# Mutating a minibinder against a Cellvibrionales acyl-CoA dehydrogenase domain protein

The target was an acyl-CoA dehydrogenase/oxidase C-terminal domain-containing protein from Cellvibrionales.

Target sequence: MSSAETLGATQAALDTTVDYTKQRVQFGQPLASFQALQHRMSNMLIQTELTRSLIYAACNAADSGRDDAARFARAAKVKATTVGRKVSQEAIQLHGGIATTDEYIVGHFFKRITALESWVCSKGEALKEFMALSPS

Starting binder: SREEYIREAKEALEEVKEISGDEELIEAFKEHFRLLKEIGKGDDDLFAMAMSQFIGILYLAIALLA

In silico complex, binder last:
């Protein structure tokens, strides 16, 4: 799965968590109203946006045919995998680690992201490979 | 200019550091900044677009974490 697909799964895990915590009431108020949880979800969002921006920049560098595009594509892949794992793990913890429909969905995203550790940035790596090997 | 983008990013990052004790997040911003300076080498249009996005994310972090 490409860095873009990993980012999509990461975004879905975040969105599910935000929706869940807005609806789940504990201690007299929605989970999303607790500042500690708002801060955790804010960090998830910020890291996801940084990942999106790095993928965008790496793919543009690859489209430009630069000699160093492979390094940036790998950096984007490492970031996407790292953030995807952390966001998915955080989503599972915020869902309480219980067997709910939402936990099953989040656990599925976590398994998909973990399986992608060897995946390469799809657009950036494809362009880099084409440029490095000359047109086939 | 490239210098203006770098100065604004540095200033915004210092503000994030003042409001957040999350060392992992701060390191993520620092690493992103380093990579964008390298990615934008020799390509002013890419540098400007990527740095504008980065500065926007820094301001988002300030708004969310302040």
């Amino acid at each position: 799965m490409s860095s873009a697909e990993t980012l999509g799964a990461t975004q879905a895990a975040l969105d599910t968590t935000v929706d869940y915590t807005k609806q789940r009431v504990q201690f007299g108020q929605p989970l999303a109203s607790f500042q500690a949880l708002q801060h955790r979800m804010s960090n998830m969002l910020i890291q996801t946006e940084l990942t999106r921006s790095l993928i965008y920049a790496a793919c543009n560098a690859a489209d430009s045919g630069r000699d160093d595009a492979a390094r940036f594509a790998r950096a984007a892949k490492v970031k996407a995998t790292t953030v995807g794992r952390k966001v998915s793990q955080e989503a599972i913890q915020l869902h309480g680690g219980i067997a709910t429909t939402d936990e099953y969905i989040v656990g599925h995203f976590f398994k998909r992201i973990t399986a992608l550790e060897s995946w390469v940035c799809s657009k950036g790596e494809a362009l880099k490979e084409f440029m490095a090997l000359s047109p086939s | 200019s490239r210098e203006e983008y770098i100065r604004e990013a540095k200033e915004a990052l210092e503000e994030v550091k003042e409001i957040s004790g999350d060392e992992e997040l701060i390191e993520a911003f620092k690493e992103h900044f380093r990579l964008l300076k390298e990615i934008g080498k020799g390509d002013d249009d890419l540098f400007a677009m990527a740095m504008s996005q980065f500065i926007g994310i820094l301001y988002l972090a300030i708004a969310l974490l302040a």

All structures and binding effects were predicted from modelled interfaces, and none was measured.

## I57L and A61S

In the binder's third helix, Ile57 lay against target Glu49 and Leu50, and Ala61 against target Ile46. The mutant ranked far below the starting design, which remained the incumbent. Leu57 and Ser61 kept the same partners, so the contacts offered no explanation, although a hydroxyl may be poorly suited to the nonpolar surface of Ile46.

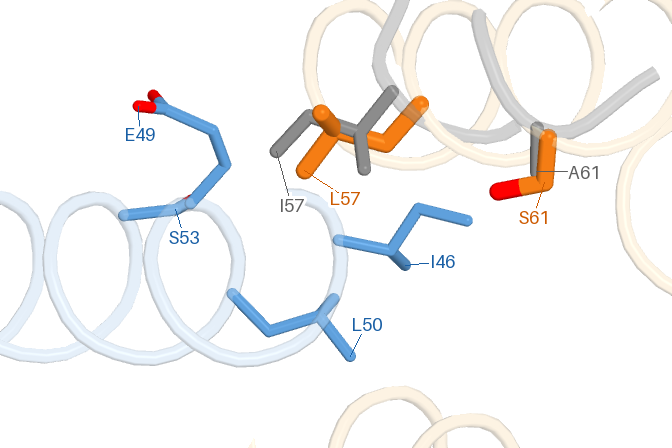
I57L and A61S beside target Ile46, Glu49, Leu50 and Ser53, with old side chains in gray, new ones in orange and target residues in blue. The close-ups each come from a single predicted structure, whose polar contacts are dashed; the discussion ignores those that don't recur across predictions.

## E24L, L25I, F29K and L46R

In binder helix 2, Glu24 formed a salt bridge with target Lys86, Leu25 touched Ile46, and Phe29 covered Ile46 and Leu50. Binder Leu46, in helix 3, met target Asn60 and Ala61. The calculation strongly disfavored this mutant and found no reliable placement for it. Removing a salt bridge while putting two charges at hydrophobic contacts was a plausible cause.

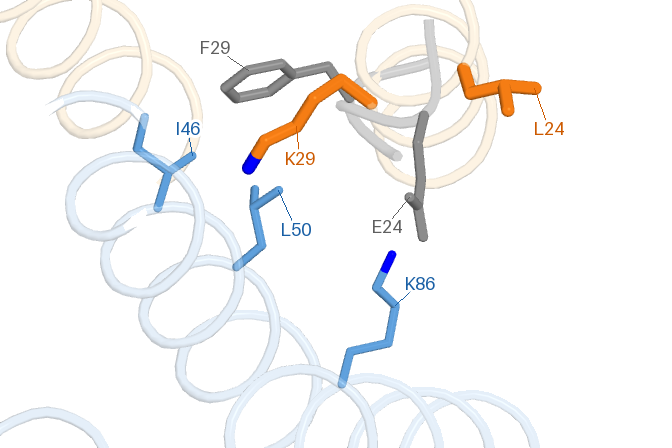
F29K and E24L, laid onto the incumbent's pose, near target Ile46, Leu50 and Lys86.

## E24Q and L25I

These mutations again altered the binder's links to target Lys86 and Ile46. The mutant was less likely to bind, by the model. Gln24 offered Lys86 a hydrogen bond in place of the salt bridge, and Ile25 touched target Asn43, Ile46 and Gln47. Binder residues 35, 38 and 46 each lost a contact, so both weaker charge pairing and disturbed packing may have contributed.

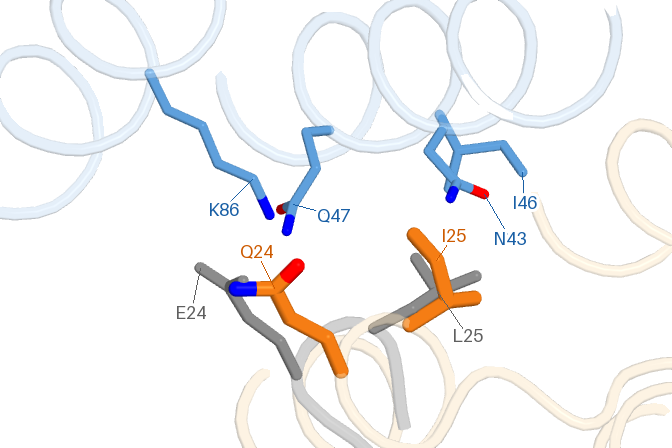
L25I and E24Q with target Asn43, Ile46, Gln47 and Lys86.

## L36F and L46F

Binder Leu36, in helix 2, only grazed target Ala57, while binder Leu46 rested on Asn60 and Ala61. The double mutant ranked higher and became the incumbent.

Phe36 lay against target Leu54 and Ala57, and Phe46 against Ala57 and Asn60. Alanine leaves room on a helix surface, and the larger rings probably filled it better, although their contributions could not be separated. The gain came despite binder Glu38 losing its contacts with target Arg66 and Phe72.

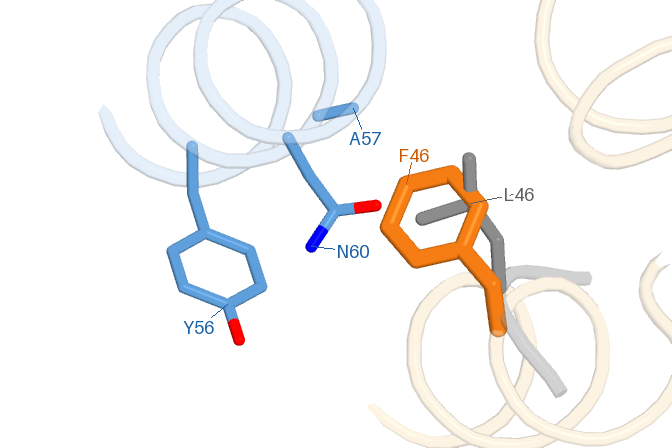
L46F near target Tyr56, Ala57 and Asn60, with the old binder laid onto the new pose.

## A28D and K41E

Binder Ala28, in helix 2, lay just within reach of target Gln47, Leu50 and Lys79, and the loop residue Lys41 brushed target Arg66. The calculation disfavored the pair. Asp28 gained a hydrogen bond to Gln47 and a salt bridge with Lys79, but Glu41 made no lasting contact, and binder Leu25 came away from Ile46 and Gln47. The new polar bonds may not have repaid the lost packing.

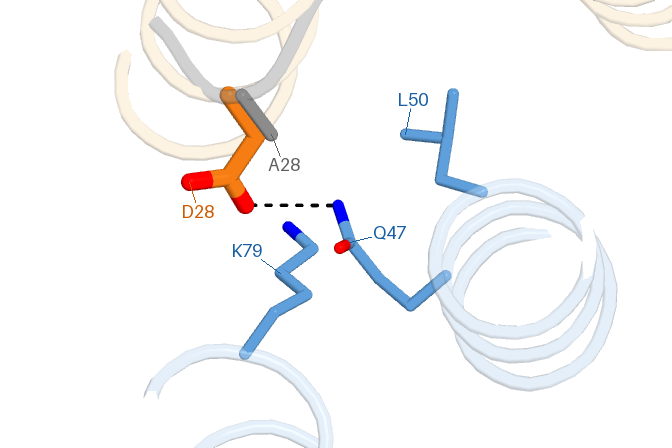
A28D with target Gln47, Leu50 and Lys79.

## H32Q, K41E, D43N and F46L

His32, in binder helix 2, rested on target Leu50 and Leu54. In the following loop, Lys41 skimmed target Arg66 and Asp43 had no steady partner, while Phe46 met target Ala57 and Asn60. Together the mutations were predicted to be advantageous, and all four passed into the new incumbent.

Gln32 stayed against Leu50 and hydrogen-bonded to its backbone. Glu41 and binder Asn43 only brushed target Arg66 and Ser64, respectively, and the restored Leu46 met target Ala61. Binder Glu38 recovered Arg66 and Phe72, and Ile39 also reached Ala61. The new hydrogen bond and a better-seated end of helix 2 could both have helped.

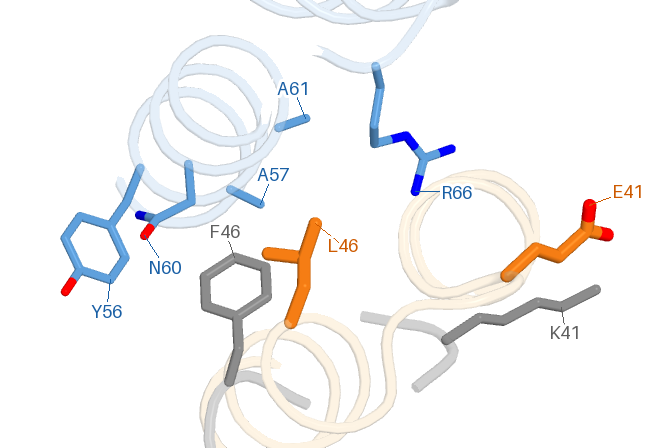
F46L and K41E with target Tyr56, Ala57, Asn60, Ala61 and Arg66.

## I26V and E27N

Neither Ile26 nor Glu27, in binder helix 2, had a steady target contact. The mutant was much less likely to bind, by the model. The new residues also stayed clear of the target, yet the binder shifted position. Valine and asparagine favor helices less than the residues they replaced, so the effect may have passed through the binder's own fold.

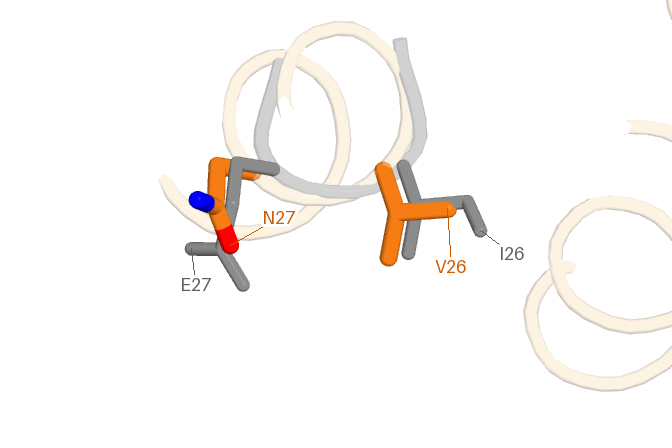
I26V and E27N, with no target residue close enough to be drawn.

## A28D and F54L

Binder Ala28 bordered target Gln47, Leu50 and Lys79, and Phe54, in helix 3, leaned on Leu50. The mutations were predicted to be tolerated, with little change in rank, and were not kept.

Asp28 hydrogen-bonded to Gln47, while binder Leu54 scarcely reached Leu50. Binder Gln32 took over from Gln53 in bonding to target Ser53. Binder Asp22 lost its hydrogen bond to target Asn43, and Leu25 left Ile46. Gains and losses apparently cancelled.

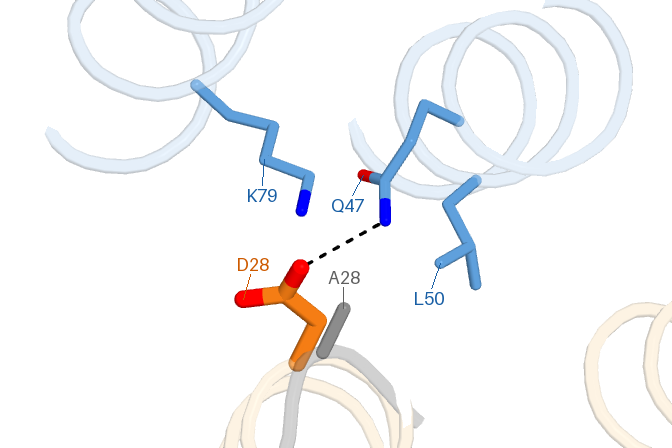
A28D beside target Gln47, Leu50 and Lys79.

## E15Q and A28D

The mutation of binder Ala28, near target Gln47, was now paired with one at Glu15, a helix 1 residue without a steady target contact. This mutant ranked about level with the incumbent, which stayed in place.

Gln15 found no partner. Asp28 again bonded to Gln47, the same rearrangements followed at binder residues 22, 25, 32 and 53, and binder Leu60 reached target Leu45. Leu25 had left Ile46 in all three Asp28 mutants, suggesting that the aspartate traded one contact for another.

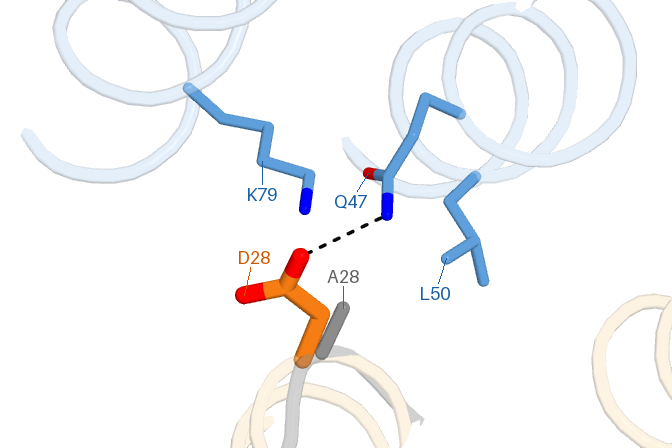
A28D and the nearby target residues Gln47, Leu50 and Lys79.

## I19L, E41D, L46F and F54M

Binder Ile19, in helix 1, had no steady target contact. Glu41 grazed target Arg66, Leu46 touched Ala61, and Phe54 touched Leu50. The combination was predicted to be very damaging.

Leu19 and Asp41 changed little at the interface, and Met54 hardly reached Leu50. Phe46 returned to target Ala57 and Asn60, while binder Ile39 lost Ala57 and Ala61. The ring may have competed with Ile39 for space, but it had also appeared in a favored mutant, so any cost probably depended on its surroundings.

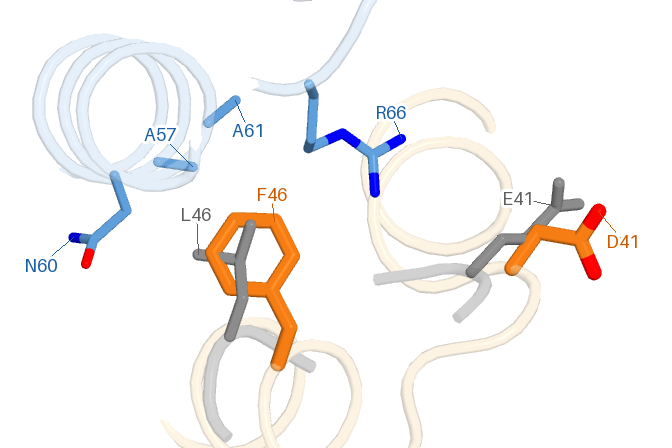
L46F and E41D with target Ala57, Asn60, Ala61 and Arg66.

## L25E, A28I, I39K and L65A

Binder Leu25 and Leu65 both touched target Ile46, and Ala28 lay near Gln47, Leu50 and Lys79. Ile39, at the end of helix 2, nestled among target Ala57, Ala61 and Phe72 and made a backbone hydrogen bond with Arg66. The mutant ranked far lower, and its binding position was uncertain. Charges at 25 and 39, with a shortened side chain at 65, probably undermined both ends of the hydrophobic interface.

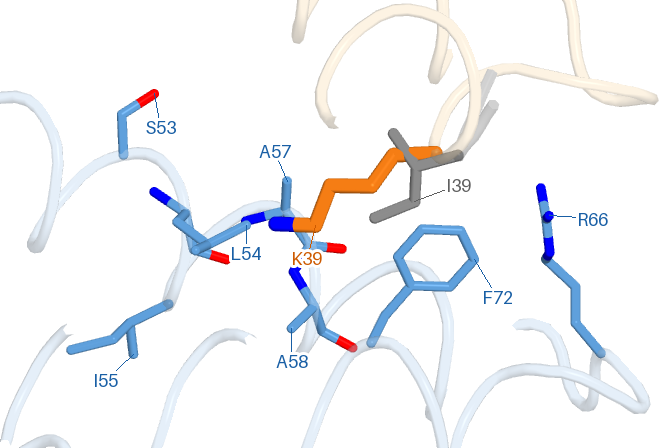
I39K, laid onto the incumbent's pose, near target Ser53, Leu54, Ala57, Arg66 and Phe72.

## D22Q, F36A, L64W and A66W

The binder's loop residue Asp22 hydrogen-bonded to target Asn43, and Phe36 covered Ser53, Leu54 and Ala57. Near the binder's C-terminus, Leu64 met target Ser42, Ile46 and Phe130, while Ala66 had no steady partner. By the model, binding became far less likely, and no dependable pose emerged. Alanine may have left a gap at 36, and tryptophan may have crowded the site at 64.

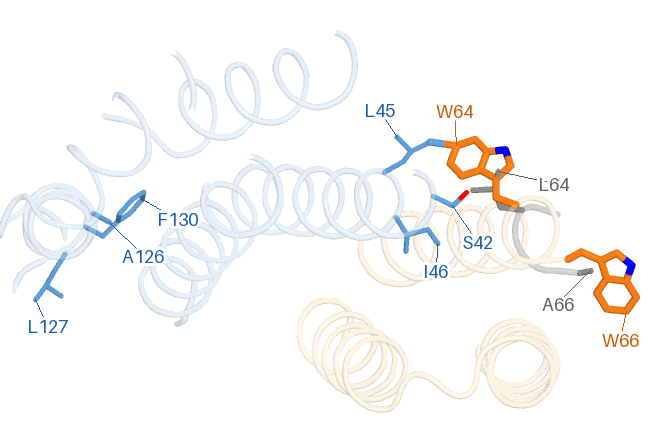
L64W and A66W with target Ser42, Leu45, Ile46 and Phe130.

## Q32E and F54M

Binder Gln32 and Phe54 both touched target Leu50, with Gln32 also bonding to its backbone. The calculation heavily disfavored the mutant. Glu32 remained against Leu50 but bonded to target Ser53 instead, and Met54 had no lasting contact.

A glutamate side chain cannot normally donate a hydrogen bond to a backbone carbonyl, and its charge is costly to bury. That could explain the drop, but Met54 had now appeared in two strongly disfavored mutants and may have shared responsibility.

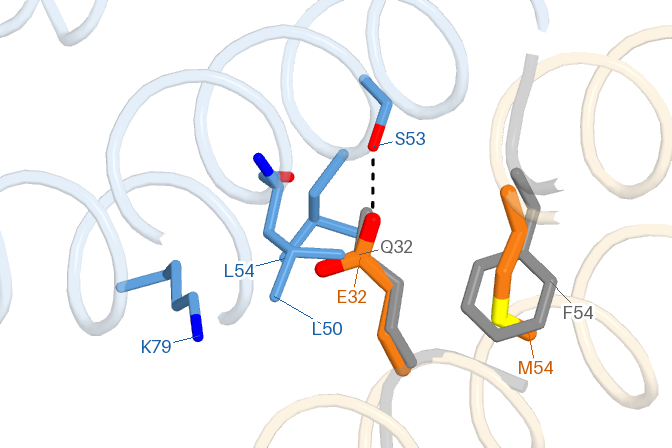
Q32E and F54M with target Leu50, Ser53, Leu54 and Lys79.

## L25Y, Q32L, I57Y and L64F

Binder Leu25 touched target Ile46, Gln32 bonded to Leu50, Ile57 lay on Glu49 and Leu50, and Leu64 met Ser42, Ile46 and Phe130. The predicted damage was severe, and the model could not place the mutant with confidence. Three aromatic rings may have overfilled sites already occupied by aliphatic side chains, while Leu32 could not supply glutamine's hydrogen bond.

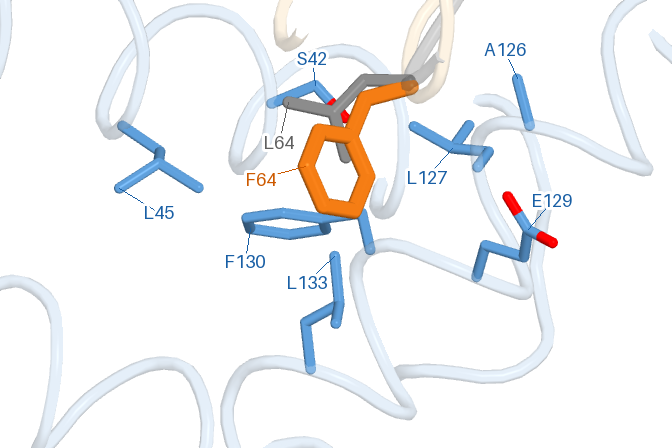
L64F, laid onto the incumbent's pose, near target Ser42, Leu45 and Phe130.

## Q32L and E41K

Binder Gln32 held the backbone of target Leu50, and Glu41 lightly touched Arg66. This mutant fell far below the incumbent in rank. Leu32 preserved the packing on Leu50 without the hydrogen bond, while Lys41 gained a backbone hydrogen bond with Arg66. Because earlier incumbents had carried Lys41, the lost bond at 32 seemed the likelier cause, though a positive charge beside Arg66 could have added to it.

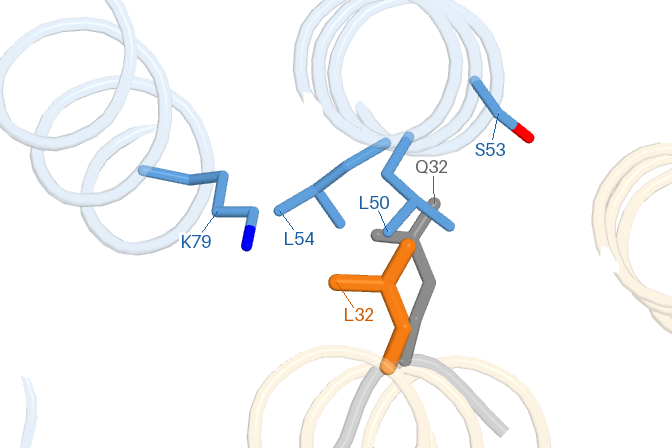
Q32L with target Leu50, Ser53, Leu54 and Lys79.

## D22E and N43D

Both mutations lay in binder loops, where Asp22 bonded to target Asn43 and the binder's own Asn43 grazed target Ser64. The calculation was essentially indifferent, and the incumbent was retained. Glu22 kept the hydrogen bond, and Asp43 brushed Ser64 and Arg66, although binder Glu38 lost its backbone bond with Arg66. These peripheral positions seemed to have room for similar polar residues.

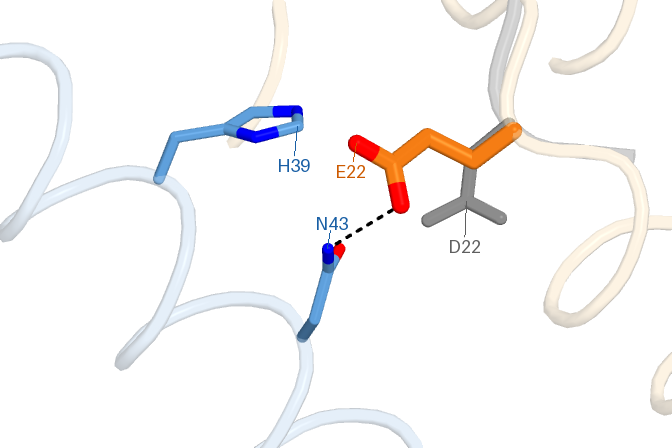
D22E with target His39 and Asn43.

## Q32H and M49F

Binder Gln32 bonded to target Leu50, and Met49, in helix 3, lay across Tyr56 and Asn60. The model judged the mutant much less likely to bind.

His32 touched target Leu50 and Leu54 without the backbone bond, and Phe49 kept only Tyr56. Binder Gln53 lost its bond to target Ser53, while Leu60 gained Leu45. Histidine had served in earlier incumbents, so the size of the drop may also have reflected a rigid ring fitting less well than the flexible methionine.

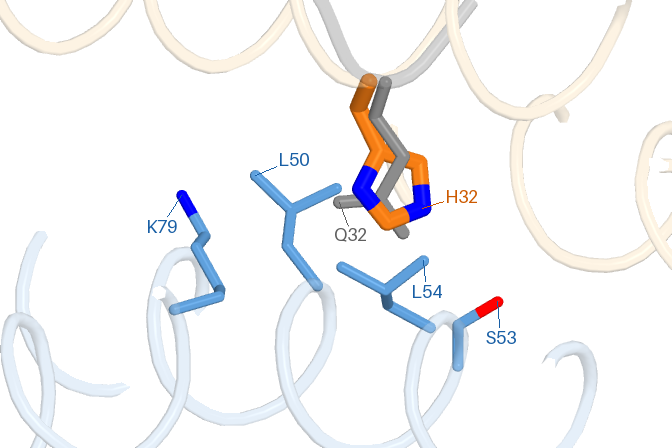
Q32H with target Leu50, Ser53, Leu54 and Lys79.

## I62L and L64M

In binder helix 3, Ile62 had no steady target contact, whereas Leu64 touched Ser42, Ile46 and Phe130. The mutant ranked lower. Leu62 stayed out of the interface, and Met64 met target Ser42 and Leu45, giving up Ile46 and Phe130. The hydrogen bond to target Ser53 passed from binder Gln53 to Gln32. Branched leucine probably bridged the two hydrophobic partners better than methionine did.

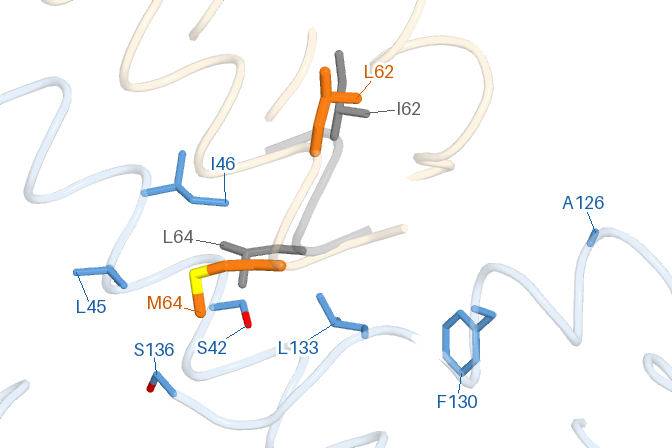
L64M and I62L with target Ser42, Leu45, Ile46 and Phe130.

## E15A, I19V, Q32N and F36N

Binder Glu15 and Ile19 had no steady target partners. Gln32 bonded to target Leu50, and Phe36 covered Ser53, Leu54 and Ala57. The calculation strongly disfavored the combination.

Ala15 and Val19 remained out of contact. Asn32 touched Leu50 without bonding to it, and Asn36 only skimmed Ser53 and Ala57. Binder Ile39 lost target Ala61, while Leu46 gained Asn60. Asparagine was probably too short at 32, and too small and polar at 36.

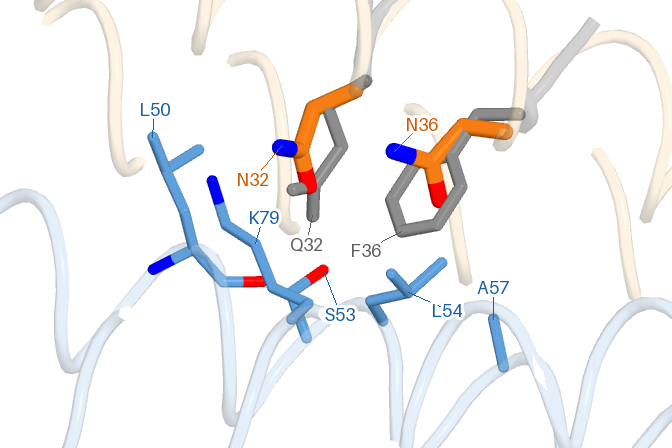
Q32N and F36N with target Leu50, Ser53, Leu54, Ala57 and Lys79.

## The final design

The best design was the H32Q, K41E, D43N and F46L mutant, which also inherited L36F. With position 46 back to leucine, it differed from the start by H32Q, L36F, K41E and D43N. It ranked far higher than the starting binder, and its interface was predicted with confidence.

Final binder: SREEYIREAKEALEEVKEISGDEELIEAFKEQFRLFKEIGEGNDDLFAMAMSQFIGILYLAIALLA

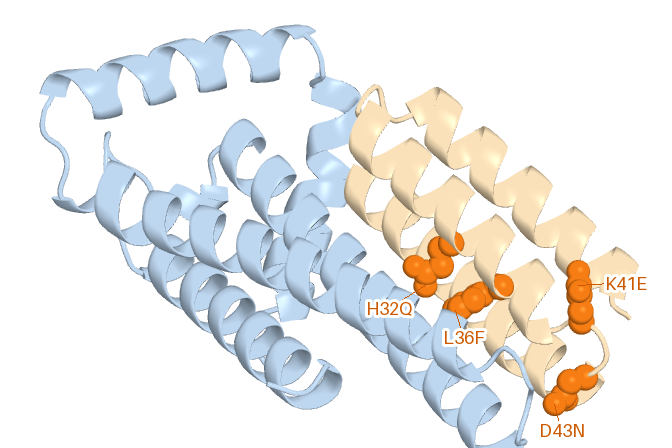
The final complex, with the target in pale blue, the binder in pale orange and side chains that differ from the start as orange spheres.

## What the predictions favored

The predictions favored hydrophobic coverage of the target helix bearing Ile46, Leu50, Leu54, Ala57 and Ala61. Binder Leu25, Phe29, Ala61, Leu64 and Leu65 surrounded target Ile46, while Phe29, Phe54 and Ile57 covered Leu50. Farther along, the preferred designs had a large ring at 36 over target Leu54 and Ala57, aliphatic side chains at 39 and 46 near target Ala61, and methionine at 49 against Tyr56.

Among polar residues, the calculation favored glutamine at binder position 32, the only residue tried there that was seen to bond to the backbone of target Leu50. Acidic residues at binder positions 24 and 38 paired with target Lys86 and Arg71, and either aspartate or glutamate at 22 reached target Asn43.

Disfavored mutants put charges into hydrophobic contacts, shrank Phe36, replaced Gln32, placed aromatic rings at 25, 49, 57 or 64, or weakened helix propensity away from the interface. Since mutations always came in groups, these preferences remained inferences. New polar bonds brought no predicted advantage when existing packing was lost along with them.